# Nanobody swaps against a cobalamin B12-binding domain-containing protein

The target was a cobalamin B12-binding domain-containing protein from Desulfobacula sp.

Target sequence, possibly a single domain: MSKESLIKQARQAVIDGDEEAAEAVAKMVIAEGINPVEIINEALTPAMTEVGDGFANEEISLPGVLIAADAMTKAIEILEPHISADEVPENMGTVVIGTIEGDIHDIGKRIVATMLRVYGFEVHDLGRDVPIDVFVEKVKELKPDIVGTSS

Starting nanobody, numbered sequentially along the chain: EVQLVESGGGVVQPGRSLRLSCAASGFTIRISAMHWVRQAPGKGLEWIGNIARSGFKLYNPSLKSLVTISRDDSTNTLYLQMNSLRAEDTAIYYCAREPGNIVTVGDPDELDYWGKGTLVTVSS

Folding the sequences together gives this model.
């Protein structure tokens, strides 16, 4: 199985939002001994960028973005544990997110968290119904580069 | 195969210190957010703290003056240092891995692989 074939399969799995295909191709990448970082950079990130561009151009619906993000997340969860310690990428920065009221906007938070993680940010998710004083205290403690909240 | 094996538990007198180890295999510990969780007899799970990929650490506020989490990437091992132990610290101590690329603060339900635990008994 060639790396090029697996790149095409991984890319298509993300674009289609096919979690099962994403899981299967990620497992094959590991079984074939292909560097997981290469698949993330050459297949997954470009695929999610294409989905994002399609969303911005009104070619892909919000549900379409969500299922693509879920598929990419599944693949990353399988690939990342196999990245060697000396190849772990430098994080782009740190993010703290959470919701103050913990209701219908959790999906948007999860999409934003997933996209930030895809671009190499370390995301700290405080969850829902976070008291304002707790949120502020965590921000002071973590000193993140980005703070995200929904209302 | 992912495995987490805790060690270093045992019987200790109040006021003493104890260091627990968690040997990881089947994955690179540095890439994952790693957590310590404990369960006292007859109680629910209590999150102790975590260490993120970057090395940043967060602790349960009620415990943060008593515990320190560290990680040795070269030996693929997670540690929990506990100081000034009290009878209420008697518990089974677990290390656990968080799946994915997001670090969840204080929620043991998001952890996918758990060790079998090591018992710490603080006895006066």
């Amino acid at each position: 199985m060639s790396k090029e074939s697996l790149i095409k399969q991984a890319r298509q799995a993300v674009i289609d939002g096919d979690e099962e295909a994403a899981e299967a191709v990620a497992k094959m990448v590991i079984a074939e001994g292909i560097n997981p970082v290469e698949i993330i950079n050459e297949a997954l990130t470009p695929a999610m960028t294409e989905v994002g561009d399609g969303f911005a151009n009104e070619e892909i619906s919000l549900p379409g973005v969500l299922i693509a993000a879920d598929a990419m997340t599944k693949a990353i969860e399988i690939l990342e544990p196999h990245i060697s310690a000396d190849e772990v990428p430098e994080n782009m920065g740190t993010v703290v997110i959470g919701t103050i009221e913990g209701d219908i906007h959790d999906i948007g938070k999860r999409i934003v968290a997933t996209m930030l993680r895809v671009y190499g940010f370390e995301v700290h998710d405080l969850g829902r119904d976070v008291p304002i004083d707790v949120f502020v205290e965590k921000v002071k403690e973590l000193k993140p580069d980005i703070v995200g909240t929904s209302s | 195969e992912v495995q987490l094996v805790e060690s270093g538990g045992g019987v200790v007198q109040p006021g003493r210190s104890l260091r627990l180890s968690c040997a990881a295999s089947g994955f690179t510990i540095r890439i994952s957010a790693m957590h310590w969780v404990r369960q006292a007899p007859g109680k629910g799970l209590e999150w102790i703290g975590n260490i993120a990929r970057s090395g940043f650490k967060l602790y349960n506020p009620s415990l943060k003056s008593l515990v320190t989490i560290s990680r040795d990437d070269s030996t693929n091992t997670l540690y929990l240092q506990m100081n000034s132990l009290r009878a209420e610290d008697t518990a089974i101590y677990y290390c656990a891995r968080e799946p994915g690329n997001i670090v969840t603060v204080g929620d043991p339900d998001e952890l996918d692989y758990w060790g079998k635990g090591t018992l710490v008994t603080v006895s006066s």

All structures and changes in binding described here were predicted by computation, and none was confirmed by measurement.

## The loops along the target's helices and strand

In trial 1, the complex carrying T28→W was predicted to be far less stable than the starting design. In CDR1, the binder's T28 had hydrogen-bonded to the backbone of target P81 and I83 and rested against A85. The variant could not be placed reliably on the target. Tryptophan probably failed to fit a spot suited to a small hydrogen-bonding side chain.

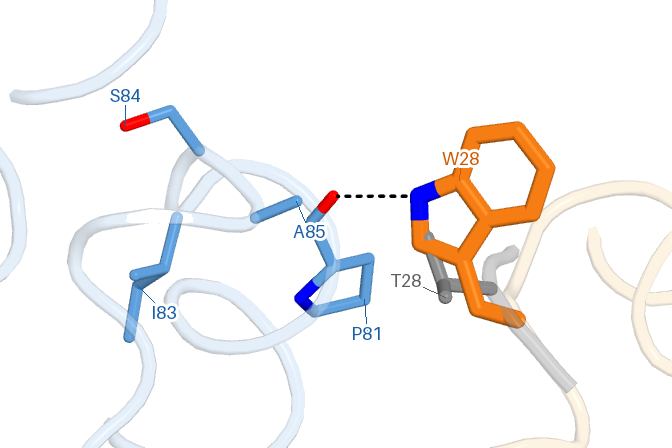
T28→W beside target P81, I83 and A85, with the old side chain gray, the new one orange and target residues blue. The close-ups each come from a single predicted structure, whose polar contacts are dashed; the description keeps to bonds found in a majority of the models.

When Y59→E + N101→Y was applied in trial 2, binding was predicted to weaken greatly. The binder's Y59, in CDR2, had only grazed target K138, and N101, in CDR3, had brushed target R117 and V123. No dependable model of the new complex emerged. Such light contacts did not explain the loss, and neither swap could be blamed alone.

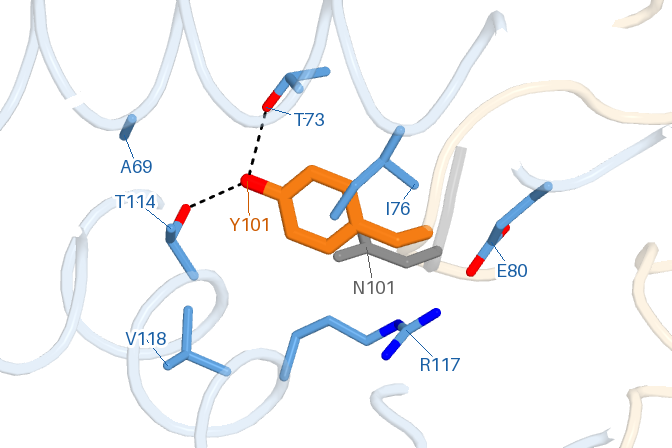
N101→Y from this pair, with target residues including T73, E80 and R117.

In trial 3, the computed affinity of the P99→N variant fell far below that of the running best. The binder's P99, in CDR3, had hardly reached target E77, and the variant's placement was uncertain. Because proline restricts the backbone, its value may have lain in shaping the loop.

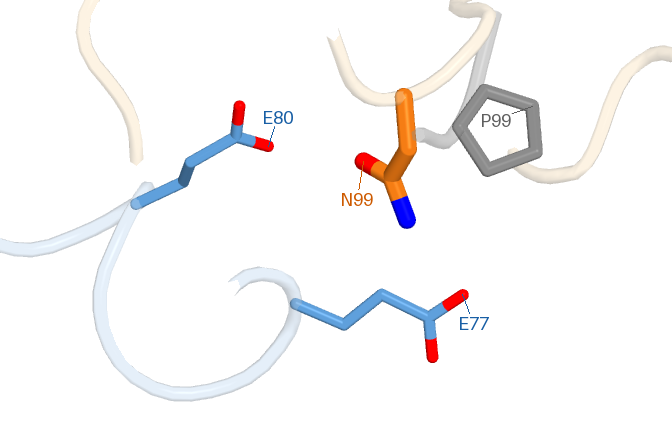
P99→N with target E77 and E80.

With V105→Y in trial 4, the binder was predicted to bind more readily, and the swap was carried forward. Like valine, this CDR3 tyrosine made a backbone hydrogen bond with D125 on the target's strand and lay against L126. It also reached target K138. An aromatic ring can lie along a lysine side chain, which may have helped in this design.

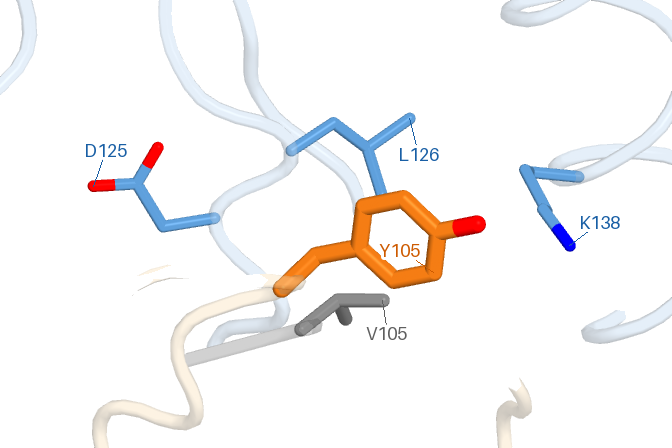
V105→Y with target D125, L126 and K138.

## CDR1's helix contact and the CDR3 loop

Calculations for trial 5 indicated that I31→D strongly disfavored complex formation. In CDR1, the binder's I31 had nestled against target E80 and V88, whereas the variant had no well-defined position on the target. Aspartate removed a hydrophobic surface and would have put a negative charge near E80, both plausible costs.

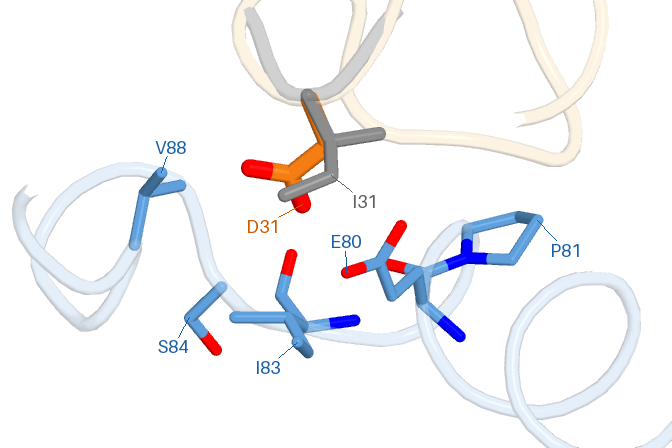
I31→D laid onto the earlier design's pose, with target E80, P81, I83 and V88.

Carrying N101→Y alone, the modelled complex of trial 6 appeared far less stable than the running best. In that design, the binder's N101 touched target R117 and E122 and hydrogen-bonded to the backbone of F121 and V123. The variant gave no trustworthy arrangement, but a large ring seemed a poor substitute for a compact amide so close to the target's backbone.

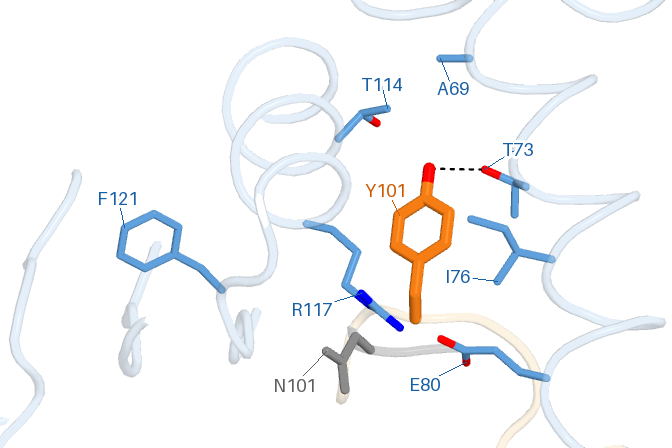
N101→Y with target residues including E80, R117 and F121.

When I31→L was applied in trial 7, binding was expected to weaken sharply. The model could not settle where this variant sat, so the fate of the contacts with target E80 and V88 was unclear. Leucine matches isoleucine in size and is similarly hydrophobic but branches farther from the backbone, suggesting that shape mattered here.

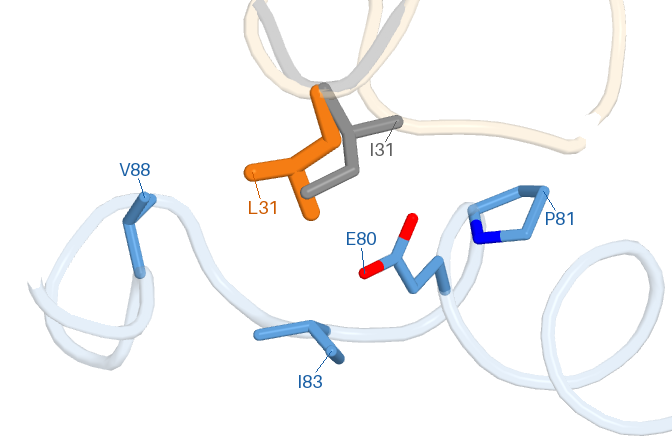
I31→L with target E80, P81, I83 and V88.

## The target's strand and neighboring helices

In trial 8, the F56→I variant's computed affinity improved over the running best, and the swap was kept. In CDR2, phenylalanine had leaned on target L142, while isoleucine met both L142 and H124. The smaller, branched side chain may have fitted better between helix and strand. Elsewhere, the binder's R30 gained a hydrogen bond to the backbone of target A85.

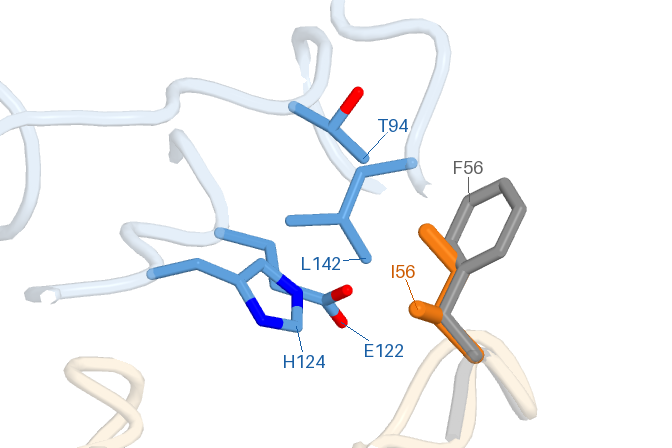
F56→I with target T94, E122, H124 and L142.

Given N101→Y on this new background in trial 9, the binder was predicted to bind far less readily. Tyrosine kept the backbone hydrogen bond with target V123 and lay against R117 and G120, but gave up asparagine's hydrogen bonds to N91 and F121 and its contact with E122. The binder's R30 also lost its bond to target A85, although L58 reached target E141. The new contacts apparently could not repay the lost hydrogen bonds.

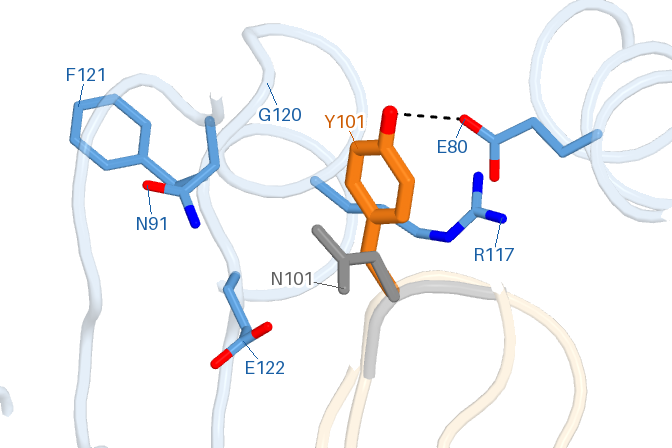
N101→Y with target N91, R117, G120, F121 and E122.

Calculations for trial 10 indicated that R30→A + P99→W disfavored complex formation. In CDR1, alanine lost arginine's hydrogen bond to target A85 and most of its contact with V88. In CDR3, tryptophan traded target E77 for T73 and R117. The binder's T28 also lost its backbone bond with target P81, and I102 left target A113. The loops may have shifted, but the two swaps' effects could not be separated.

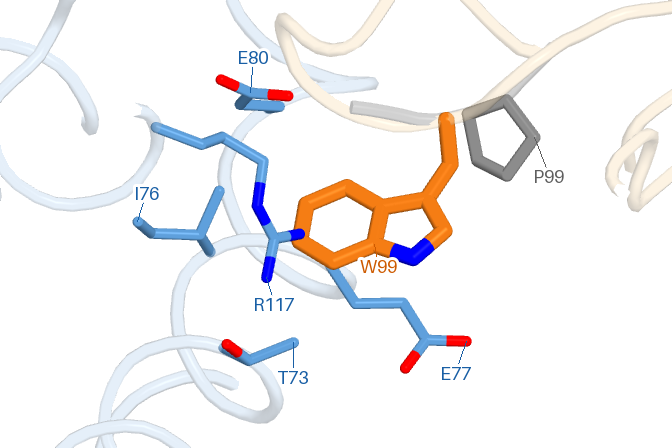
P99→W from this pair, with target T73, E77 and R117.

Carrying G100→E + N101→F, the modelled complex of trial 11 appeared far less stable than the running best. The binder's G100 had only skimmed target E77 and R117, while N101 had hydrogen-bonded to target N91, F121 and V123. The variant could not be positioned with confidence. Phenylalanine lacked the amide, and glutamate may have crowded CDR3 or repelled E77, so either could have been responsible.

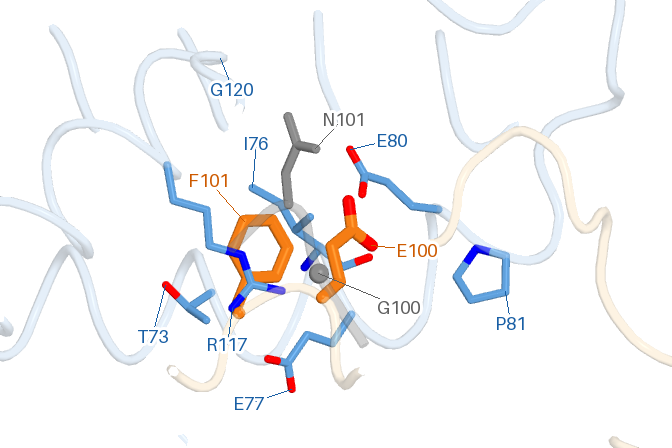
G100→E + N101→F laid onto the earlier design's pose, with target E77, E80, R117 and G120.

When L58→N + Y105→I was applied in trial 12, binding was predicted to strengthen, and both swaps entered the running best. In CDR2, position 58 exchanged a hydrophobic contact with target L142 for hydrogen bonds to H124 and K138, polar partners well suited to an amide. The binder's I105 kept tyrosine's contacts and also pressed against target H124 and D125. Its R53 gained a backbone hydrogen bond to target E122, while N101 let go of target E122 and V123. The credit belonged to the pair.

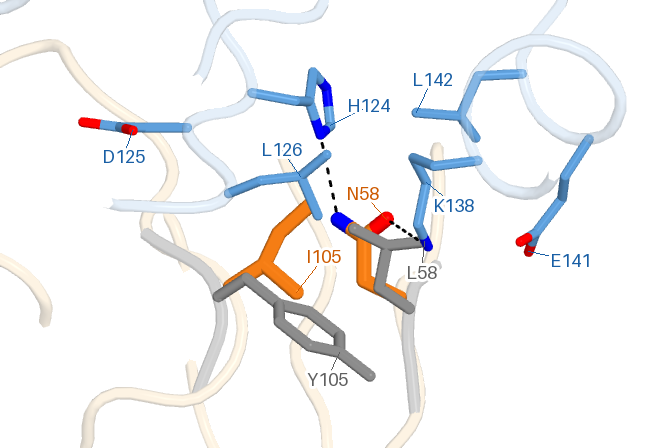
L58→N + Y105→I with target H124, D125, L126, K138 and L142.

## Around target E80, H124 and K138

In trial 13, the R53→G variant's computed affinity declined steeply relative to the running best. In CDR2, arginine had formed a salt bridge with target E80 and touched V88. Glycine kept only the backbone hydrogen bond to target E122. The binder's A52 moved against E122, but T28 lost its backbone bond with target P81. The missing charge pair was a likely cause.

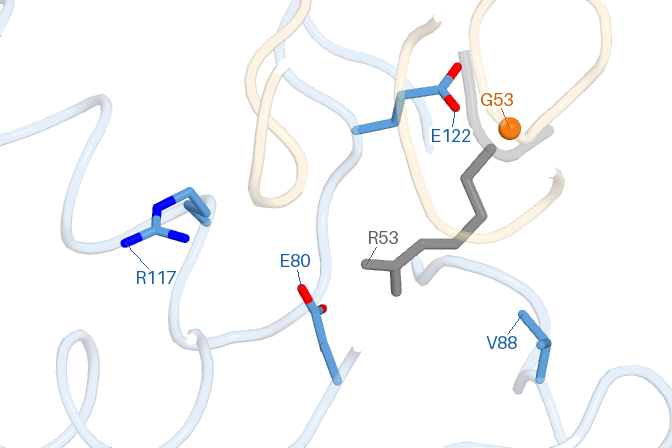
R53→G with target E80, V88, R117 and E122.

With I105→V + P108→V in trial 14, the binder was predicted to bind about as before, and the running best was unchanged. The binder's V105 held on to target D125 and L126, backbone bond included, but no longer reached H124 or K138. Position 108, also in CDR3, made no lasting contact either way. Reaching K138 from position 105 perhaps mattered less once N58 engaged it, though the second swap could have masked a cost.

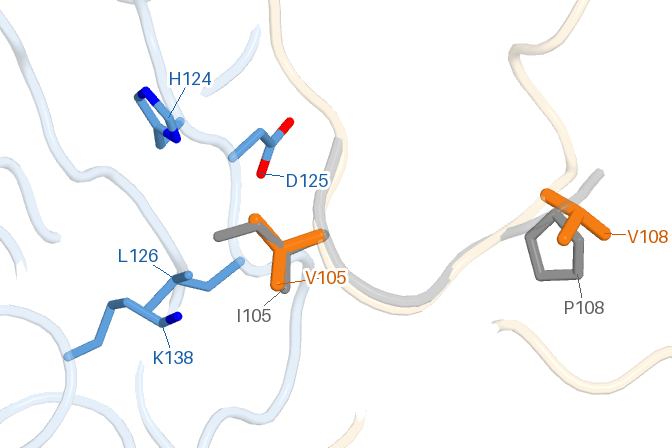
I105→V + P108→V with target H124, D125, L126 and K138.

Calculations for trial 15 indicated that R53→P strongly disfavored complex formation. Proline lost the salt bridge with target E80 and the contact with V88. Lacking a backbone NH to donate, it merely brushed E122. The binder's R30 and I105 also shed contacts. As with glycine, the result pointed to a need for a long, positively charged side chain.

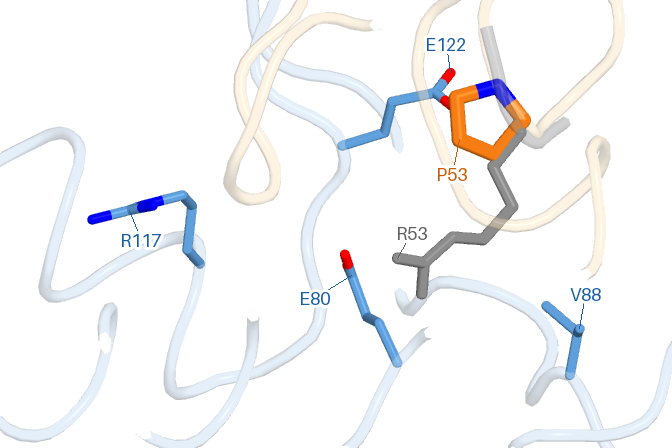
R53→P with target E80, V88, R117 and E122.

Carrying I31→L in trial 16, the modelled complex appeared far less stable than the running best. Isoleucine had fitted against target E80, P81, I83 and V88, but leucine retained only I83. The binder's R30 lost its bond to target A85, and R53 slipped off target V88. This supported the inference from trial 7 that branching mattered.

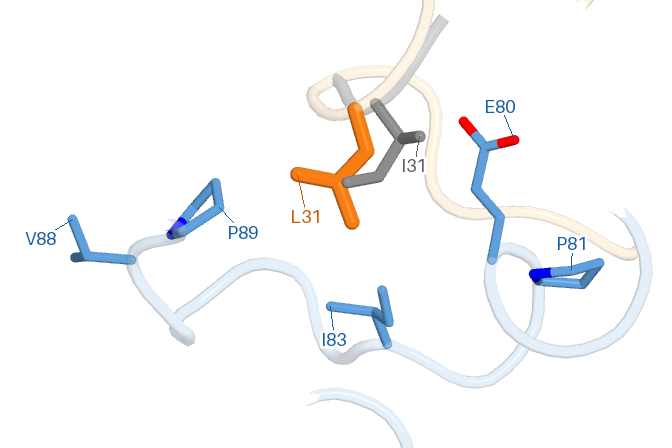
I31→L with target E80, P81, I83, V88 and P89.

When N58→T was applied in trial 17, binding was predicted to weaken greatly. Threonine made only glancing contact with target H124 and K138, apparently too short to reproduce asparagine's hydrogen bonds. The binder's N101 regained target N91, E122 and V123 but left R117, while R53 lost its bond to target E122 and I105 parted from target H124.

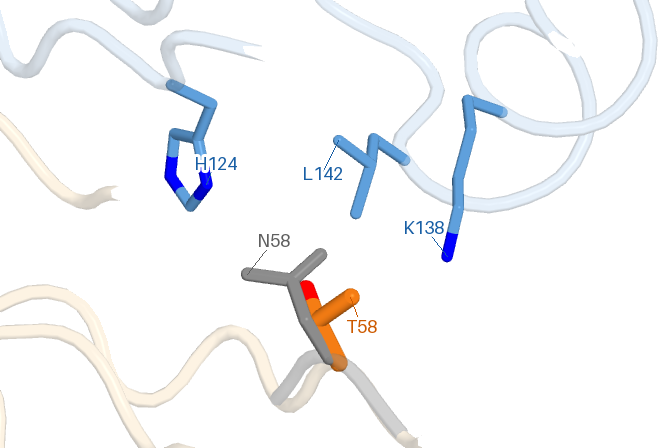
N58→T with target H124, K138 and L142.

In trial 18, the N58→W variant's computed affinity dropped far below that of the running best. Tryptophan still hydrogen-bonded to target H124 and spread across H124, L126, K138 and L142, but the hydrogen bond to K138 was gone. So were a salt bridge from framework K64 to target E141 and the binder's R53 and N101 contacts with target E122 and R117, respectively. The bulky ring seemingly gained surface at the expense of polar pairings.

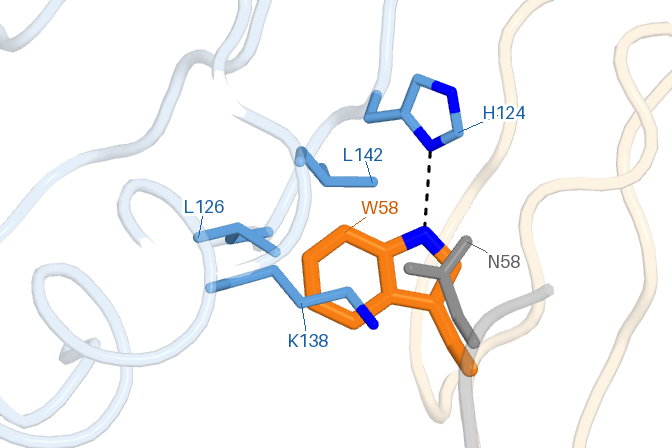
N58→W with target H124, L126, K138 and L142.

## The whole interface

The best design came from trial 12. It differed from the start by F56→I + L58→N + V105→I and was predicted to bind far better, with a confidently modelled interface.

Its sequence: EVQLVESGGGVVQPGRSLRLSCAASGFTIRISAMHWVRQAPGKGLEWIGNIARSGIKNYNPSLKSLVTISRDDSTNTLYLQMNSLRAEDTAIYYCAREPGNIVTIGDPDELDYWGKGTLVTVSS

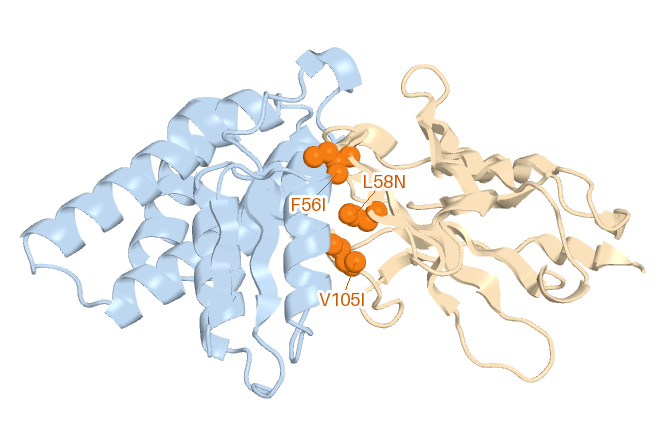
The whole final complex, with the target pale blue, the binder pale orange and the side chains that differ from the start as orange spheres.

Along the target's E80 to V88 stretch, the predictions favored a small, hydrogen-bonding threonine at binder position 28, isoleucine's particular shape at 31, and arginine at 53 to pair with E80. R30 also made contacts there, though it was never changed alone.

At the target's E122 to D125 strand, they favored a compact hydrophobic residue at binder position 56 and asparagine at 58, bridging target H124 and K138. CDR3 paired with this strand through the backbone of V103 and position 105, where valine, tyrosine and isoleucine all preserved the bond to D125.

The predictions argued against large aromatics at binder positions 28, 58 and 101, aspartate or even leucine at 31, a shorter polar residue at 58, and the loss of R53 or P99. Overall, they favored closely fitting side chains and well-placed polar partners over added bulk.